The target is an ASCH domain-containing protein from Exiguobacterium: MLHNMGLYEEPFHSIQTGKKVIEIRLNDQKRQAIKVDDLIEFKNLSNGEQLTVRVTKRETFKDFQSLYEKISLEAIDCIGWSMPELLKSTYAIYLKEAEQQFGALALTIEIIE

The starting binder is a nanobody: DVQLVESGGGLVQAGGSLRLSCAASGFTFSFYAMYWGRQAPGKGREWVSGISRYGDSTAYASSVKGRFTISRDNAKNTLYLQMNNLKPEDTALYYCARLESFLGFDDRPPLYHWGQGTQVTVSS

In silico complex, binder last:
């Protein structure tokens, strides 16, 4: 199945250059439909460029802290980030109540074109 | 606390140059992409330029491409905007900005932390 998602320039560039191989989202109802071997087409919201990835692994976590403790920070282009910095950046996007309701999602991805 | 302090603005004649600086503190500067925006009198704030955290990717609004150069010095926690061949329409309050999150999705509008701004005035 093909899913469409938008990214701003920085995370798009990190995926495009191979520095980011894990995509992080809230495991909301929309993301619960994404399965291993599904395709994601990312659109660079700054310039319209596109790239396609295949989901190779799907991991769910009760919260983002557990996610960041498990995954490699290199895999998300965050070498050297502290846990407080990661969480502050995450909660600028997601409410803790939503995290409590849905949990966190890590999708391991590989570029196919 | 995140602080962004712009400097280097001033009055300059058309065709002239200015270099803006943005001193960053209260966060690890090298972890974040950085941006310049501007607000002309009577207009909304517009995006001008951006630079990746590594400095290896830059982008510019079409109105400034070829005239402005964004750069950063991660060792000095400083963002720069070199503005050449300035025009009266470049007159604006210039702001530096950081995104609030390394997670940049279309699910939410980007949230920026903005500086106080530095005034650039270009006379004809």
């Amino acid at each position: 199945m093909l899913h469409n998602m938008g990214l701003y320039e920085e995370p798009f560039h990190s995926i495009q250059t191979g520095k980011k191989v894990i995509e992080i989202r809230l495991n909301d109802q929309k993301r619960q439909a994404i399965k291993v071997d599904d395709l994601i087409e990312f659109k660079n919201l700054s310039n319209g460029e596109q790239l396609t990835v295949r989901v190779t692994k799907r991991e769910t976590f009760k919260d983002f802290q557990s996610l960041y403790e498990k995954i490699s920070l290199e895999a998300i282009d965050c070498i050297g980030w502290s846990m407080p910095e990661l969480l502050k950046s995450t909660y600028a996007i997601y409410l803790k109540e939503a995290e409590q309701q849905f949990g966190a999602l890590a999708l391991t991805i590989e570029i196919i074109e | 606390d995140v602080q962004l302090v712009e400097s280097g603005g001033g009055l300059v004649q058309a065709g002239g140059s200015l270099r803006l600086s943005c001193a960053a503190s209260g966060f690890t500067f090298s972890f974040y992409a950085m941006y310049w925006g501007r607000q002309a009198p009577g207009k909304g704030r517009e995006w001008v330029s951006g630079i990746s955290r590594y400095g290896d990717s830059t982008a510019y609004a079409s109105s400034v491409k070829g005239r402005f150069t964004i750069s950063r010095d991660n060792a000095k926690n400083t963002l720069y905007l070199q503005m050449n061949n300035l025009k009266p329409e470049d007159t604006a309050l210039y702001y530096c900005a950081r995104l609030e999150s390394f997670l940049g999705f279309d699910d939410r509008p980007p949230l920026y932390h903005w500086g106080q701004g530095t005034q650039v005035t270009v006379s004809s």

The site includes acidic target residues (Glu9, Glu10, Asp77, Glu85), aromatic and nonpolar ones (Tyr8, Trp81, Ile93, Tyr94), and a basic group (Arg25, Lys30, Arg31). The nanobody meets it with three loops, CDR1, CDR2 and CDR3. Numbering is sequential along each chain and follows no antibody scheme. All structures and binding effects here are computed, not measured. Each design mutates the template, the best binder so far.

## Design 1

Problem: What do Arg53His in CDR2 and Gly104Met and Pro110His in CDR3 do to the starting nanobody?

Solution: They make a poorer predicted binder. Arg53 had engaged target Glu10 and Asp77, while Gly104 and Pro110 met target Tyr8. The mutant cannot be placed reliably, and no single mutation can be blamed.

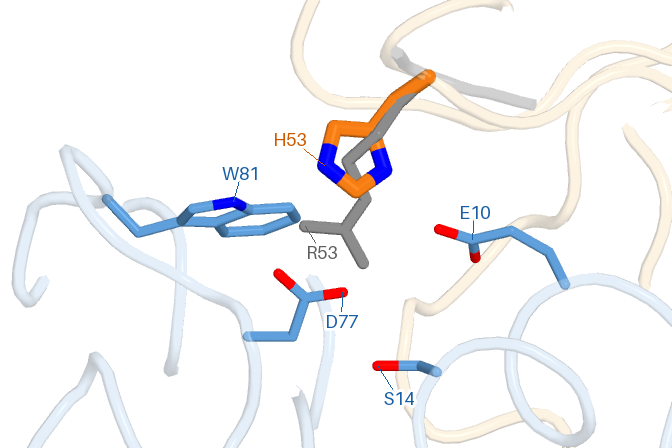
Arg53His, with the old side chain gray, the new one orange, and target Glu10, Ser14, Asp77 and Trp81 blue. Here and below, any dashes link polar atoms that lie close in one sampled model; the description keeps to bonds found in a majority of the models.

## Design 2

Problem: How does Arg53Ile fare alone?

Solution: This too is a poorer predicted binder. Its position on the target is uncertain, but isoleucine cannot replace arginine's salt bridge to target Glu10, a plausible cost.

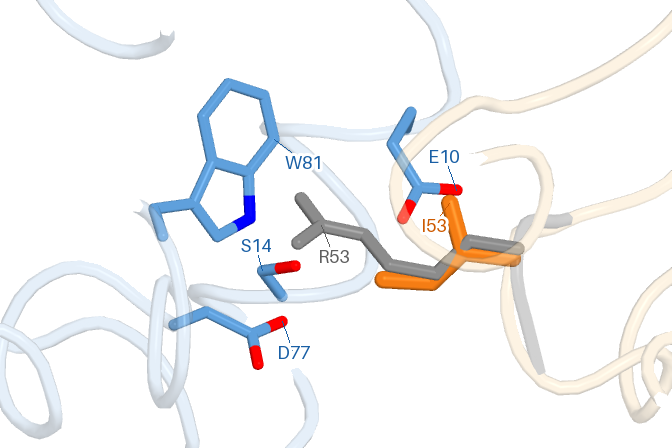
Arg53Ile laid onto the earlier pose, near target Glu10 and Asp77.

## Design 3

Problem: What follows from Phe31His in CDR1?

Solution: A better predicted binder results and becomes the template. Phenylalanine lay against target Gly80, Trp81 and Glu85. Histidine keeps the Trp81 contact and hydrogen-bonds to Glu85, as binder Tyr32 now does too. A polar ring seems to suit this partly aromatic, partly acidic patch.

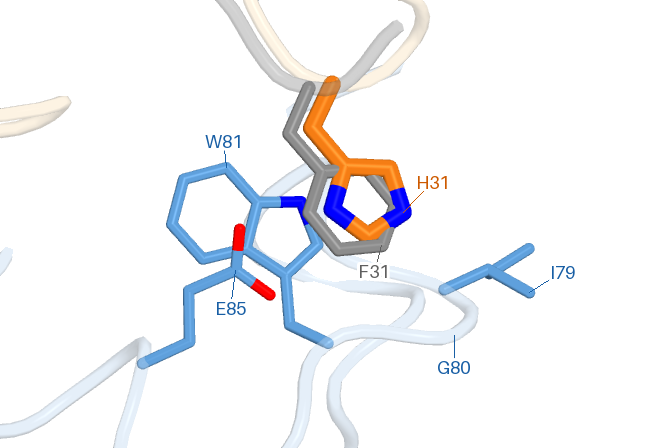
Phe31His beside target Gly80, Trp81 and Glu85.

## Design 4

Problem: Does Pro110Glu in CDR3 change the prediction?

Solution: Predicted binding is about the same, so the template stays. Proline rested on target Tyr8, whereas glutamate finds no lasting partner, suggesting that this contact is dispensable.

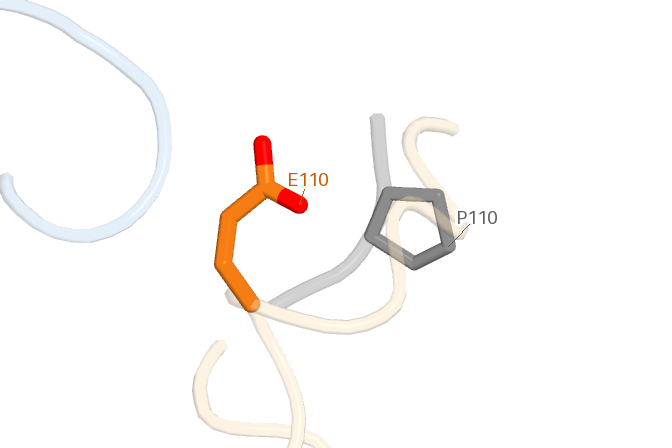
Pro110Glu, with the old binder laid onto the new pose and no target residue close enough to draw.

## Design 5

Problem: What happens when Asp106His removes a negative charge from CDR3?

Solution: The design is a comparable predicted binder and is not kept. Both residues hydrogen-bond to the backbone of target Gly6, partly through their own backbone, which may explain the tolerance.

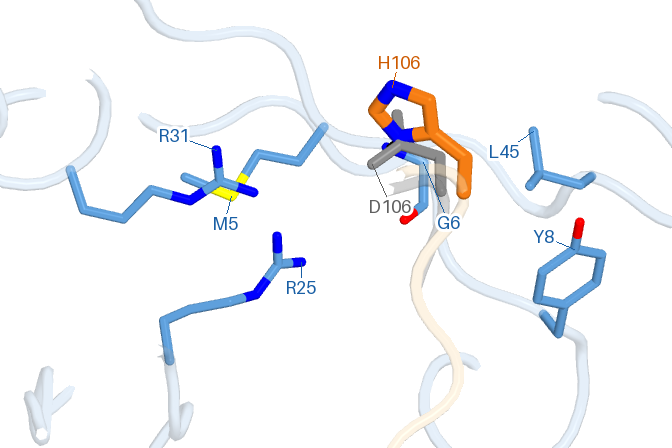
Asp106His near target Gly6, Arg25 and Leu45.

## Design 6

Problem: How does the nonpolar mutation His31Leu compare with the template?

Solution: It gives a poorer predicted binder. Leucine touches target Gly80 and Trp81, but the hydrogen bonds from binder His31 and Tyr32 to target Glu85 disappear. Nonpolar contact apparently does not make up for them.

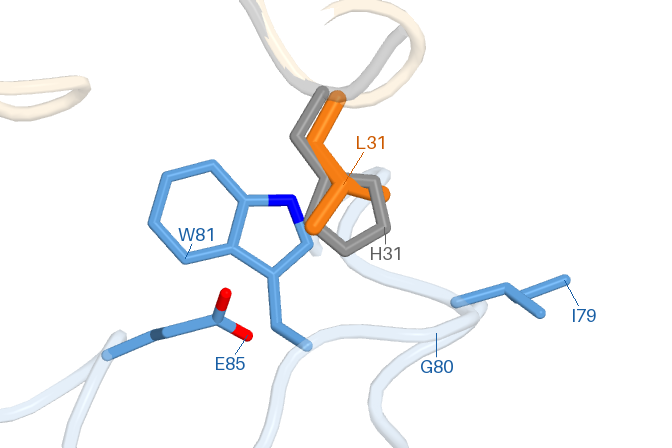
His31Leu beside target Gly80, Trp81 and Glu85.

## Design 7

Problem: And what of leucine's isomer, in His31Ile?

Solution: This is a far poorer predicted binder, with no dependable bound arrangement. Isoleucine also lacks a hydrogen-bonding group for target Glu85, and its branching near the backbone may additionally disturb the loop.

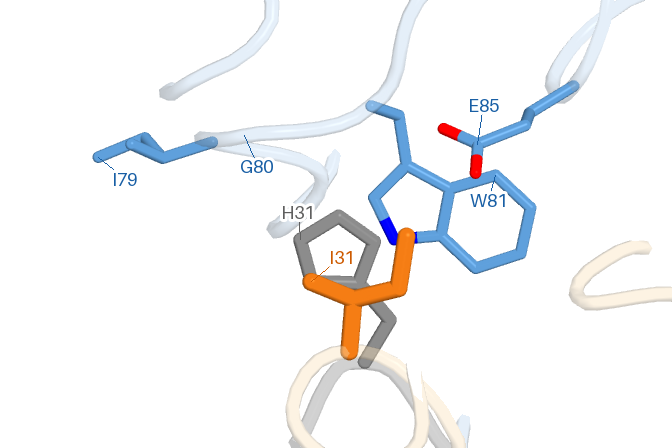
His31Ile with target Trp81 and Glu85.

## Design 8

Problem: Arg53Lys exchanges one positive side chain for another in CDR2. What is the effect?

Solution: The design is a better predicted binder, and Lys53 is carried forward. Arginine formed salt bridges with target Glu10 and Asp77; lysine keeps only the Asp77 bridge and the hydrogen bond to that residue's backbone. Contacts also shift in CDR3, where Asp106 gains a bridge to target Arg25. Lysine's smaller tip may fit more easily, though the local contacts alone do not explain the gain.

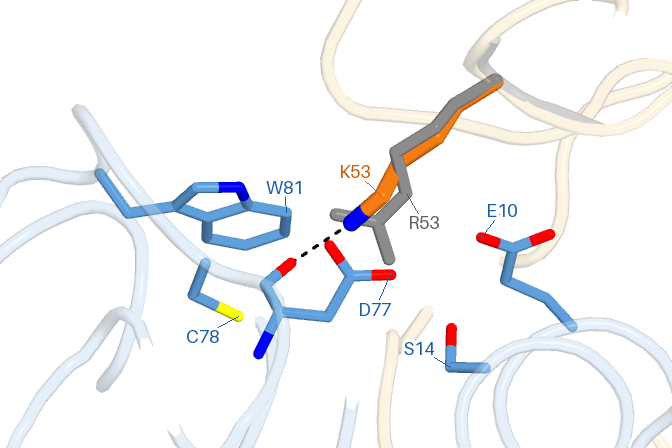
Arg53Lys near target Glu10 and Asp77.

## Design 9

Problem: With Lys53 in place, what does the reversion His31Phe do?

Solution: It yields a poorer predicted binder. Phenylalanine covers target Gly80, Trp81 and Glu85 but gives up histidine's hydrogen bonds to the latter two, again pointing to the value of a polar ring.

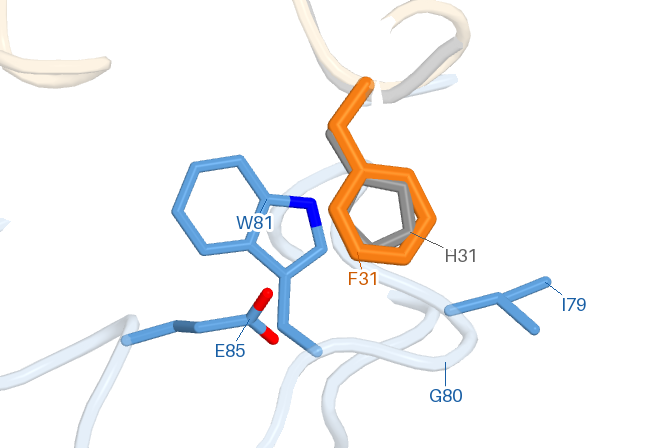
His31Phe beside target Gly80, Trp81 and Glu85.

## Design 10

Problem: Suppose His31Phe comes with Tyr32Met and Tyr35Lys, all in CDR1. What then?

Solution: The combination is a poorer predicted binder than the template. His31's hydrogen bonds are lost again. Met32 takes over tyrosine's contact with target Trp81, and Lys35 finds no stable partner despite nearby target Glu9 and Glu10. The reversion could be enough to explain the decline.

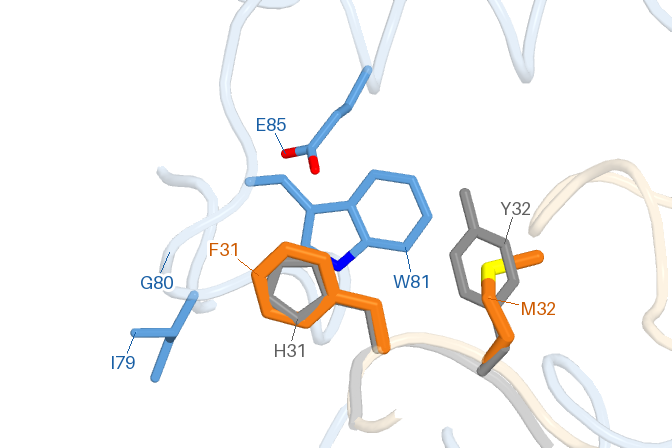
His31Phe and Tyr32Met near target Trp81 and Glu85.

## Design 11

Problem: How does Lys53Asn, polar but neutral, serve CDR2?

Solution: The result is a poorer predicted binder. Asparagine only grazes target Glu10 and loses both the salt bridge and the hydrogen bond to target Asp77. Reach and positive charge both seem useful here.

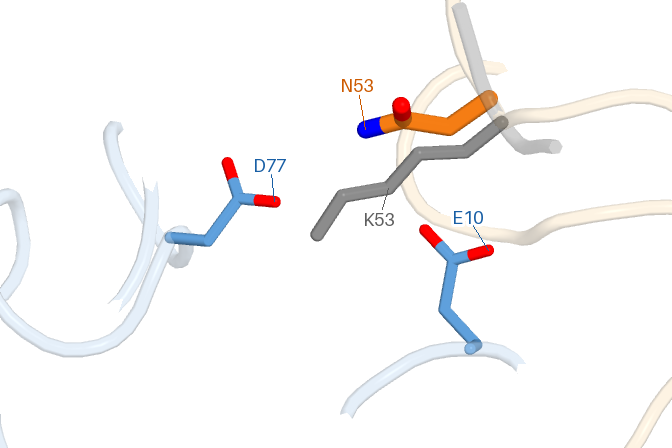
Lys53Asn with target Glu10 and Asp77.

## Design 12

Problem: What comes of combining Gly104Ser, Arg108Val and Pro110Leu in CDR3?

Solution: Predicted binding is essentially unchanged, and the template stands. Ser104 forms a backbone hydrogen bond with target Tyr8, Val108 settles against target Ile93, and Leu110 preserves proline's Tyr8 contact. Losses elsewhere, including binder Leu103's contact with target Tyr94, may offset the additions.

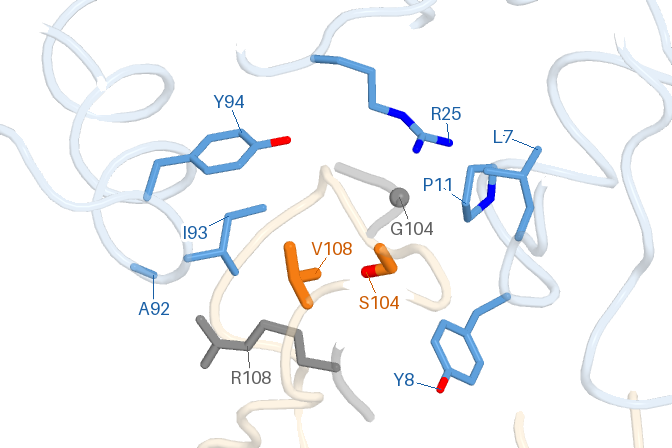
Gly104Ser and Arg108Val near target Tyr8, Pro11 and Ile93.

## Design 13

Problem: Ser101Phe, Phe102Tyr and Asp106Glu each enlarge a CDR3 residue. How does the design fare?

Solution: It is a poorer predicted binder. Binder positions 101 and 102 lose their hydrogen bonds to target Ser89, and Tyr102 lacks phenylalanine's contacts with target Tyr68 and Leu86. Glu106 retains the salt bridges to the target's basic group, so the first two mutations are likelier causes, though neither is isolated.

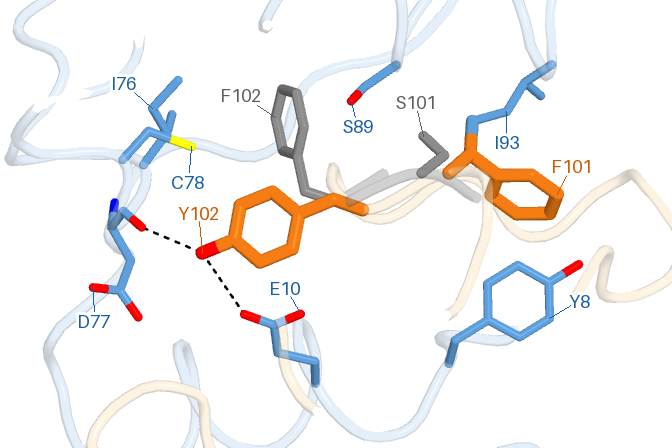
Phe102Tyr and Ser101Phe among target Tyr8, Glu10, Cys78, Ser89 and Ile93.

## Design 14

Problem: What does Gly104Ser do by itself?

Solution: It makes a better predicted binder, which becomes the template. Glycine only brushed the target. Serine nestles against target Leu7 and Tyr8, hydrogen-bonds to the Tyr8 backbone, and bonds through its own backbone to target Tyr94. A small polar side chain appears to fit this space, a benefit its companions in Design 12 may have masked.

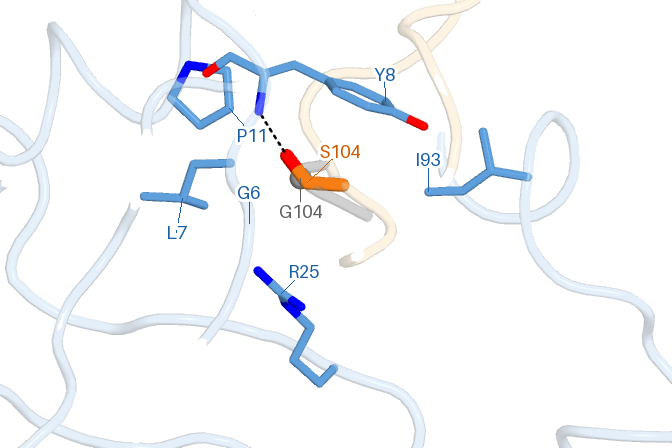
Gly104Ser beside target Leu7 and Tyr8.

## Design 15

Problem: How do Ala33Arg in CDR1 and Phe105Ser and Arg108Val in CDR3 act together?

Solution: They give a better predicted binder, and all three enter the template. Where alanine touched target Glu10, Arg33 forms salt bridges with both Glu9 and Glu10. Ser105 keeps contact with target Tyr94 but leaves Ile93. Val108, replacing a loosely engaged arginine, meets that isoleucine and bonds through its backbone to target Tyr8. Charge pairing is an appealing explanation, but the credit cannot be divided.

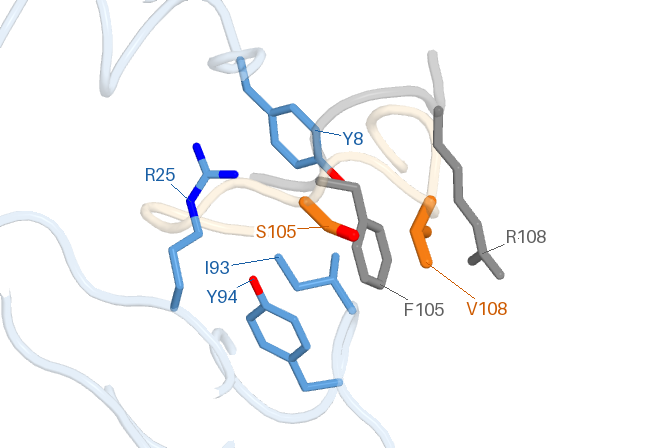
Phe105Ser and Arg108Val near target Tyr8, Ile93 and Tyr94.

## Design 16

Problem: Asp107Glu lengthens a CDR3 side chain by one carbon. What follows?

Solution: The design is a far poorer predicted binder. Either acid sits near the likewise negative target Asp28, and the longer one may aggravate the repulsion. Elsewhere, binder Arg33 loses its salt bridge to target Glu10, and binder Lys53 loses contact with it, suggesting a wider disturbance.

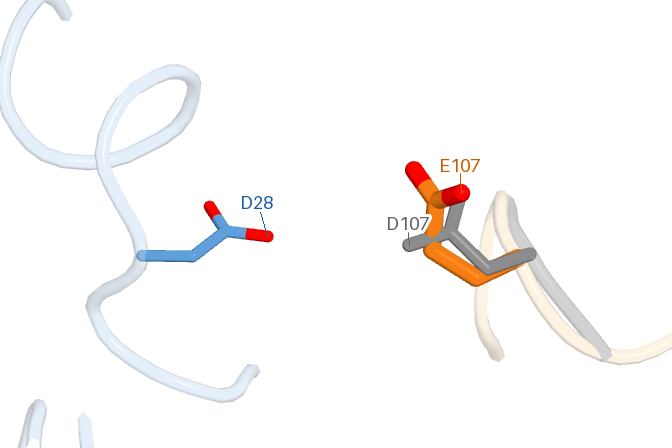
Asp107Glu beside target Asp28.

## Design 17

Problem: What is the effect of Leu111Lys, late in CDR3?

Solution: A much poorer predicted binder emerges. Leucine only skimmed target Ala92 and Ile93, and lysine makes no persistent contact, which hardly explains so large a drop. Leucine may support the loop's shape, since binder Arg33 and Lys53 again lose interactions with target Glu10.

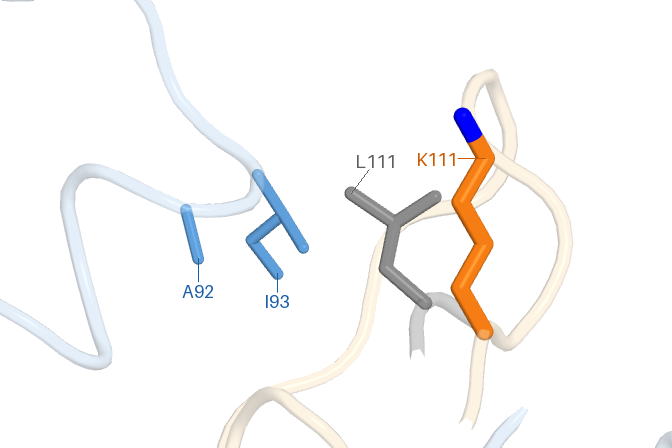
Leu111Lys near target Ala92 and Ile93.

## Design 18

Problem: Where do Leu103Val, Ser104His and Pro109Tyr in CDR3 lead?

Solution: They produce a far poorer predicted binder. Val103 keeps target Tyr94 but no longer reaches Ile24 or Thr90. His104 loses serine's hydrogen bond to the backbone of target Tyr8, a residue that Tyr109, like proline, scarcely meets. Lost packing and crowding may both contribute.

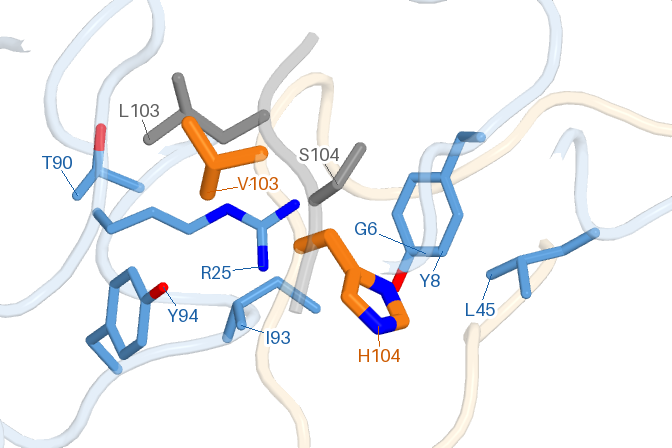
Ser104His and Leu103Val among target Tyr8, Arg25, Thr90 and Tyr94.

## What the predictions favor

Design 15 is the best overall and a far better predicted binder than the start. It carries Phe31His, Ala33Arg, Arg53Lys, Gly104Ser, Phe105Ser and Arg108Val, and its interface is modelled with confidence.

Its sequence is: DVQLVESGGGLVQAGGSLRLSCAASGFTFSHYRMYWGRQAPGKGREWVSGISKYGDSTAYASSVKGRFTISRDNAKNTLYLQMNNLKPEDTALYYCARLESFLSSDDVPPLYHWGQGTQVTVSS

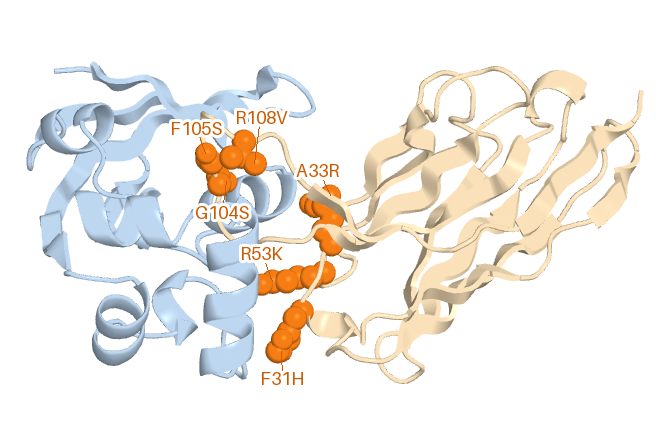
The final complex, with the target pale blue, the binder pale orange and the mutated side chains as orange spheres.

In CDR1 and CDR2, the predictions favor partners for the target's acids: histidine at 31 for target Trp81 and Glu85, and lysine at 53 for target Asp77. Arginine at 33 pairs with target Glu9 and Glu10, although it is tested only alongside Ser105 and Val108.

In CDR3, the favored binder has Ser101 hydrogen-bonding to target Ser89, nonpolar Phe102 against target Tyr68, Trp81 and Leu86, and Leu103 against target Ile24, Thr90 and Tyr94. Small, polar Ser104 meets the backbone of target Tyr8. Binder Asp106 faces the basic group, though this position and 110 each tolerate a substitution in an earlier template.

The predictions argue against nonpolar residues at 31, neutral ones at 53, glutamate at 107 and lysine at 111. Less certainly, because the evidence comes from combined mutations, they also disfavor added bulk at 101, 102 or 104 and a shorter side chain at 103.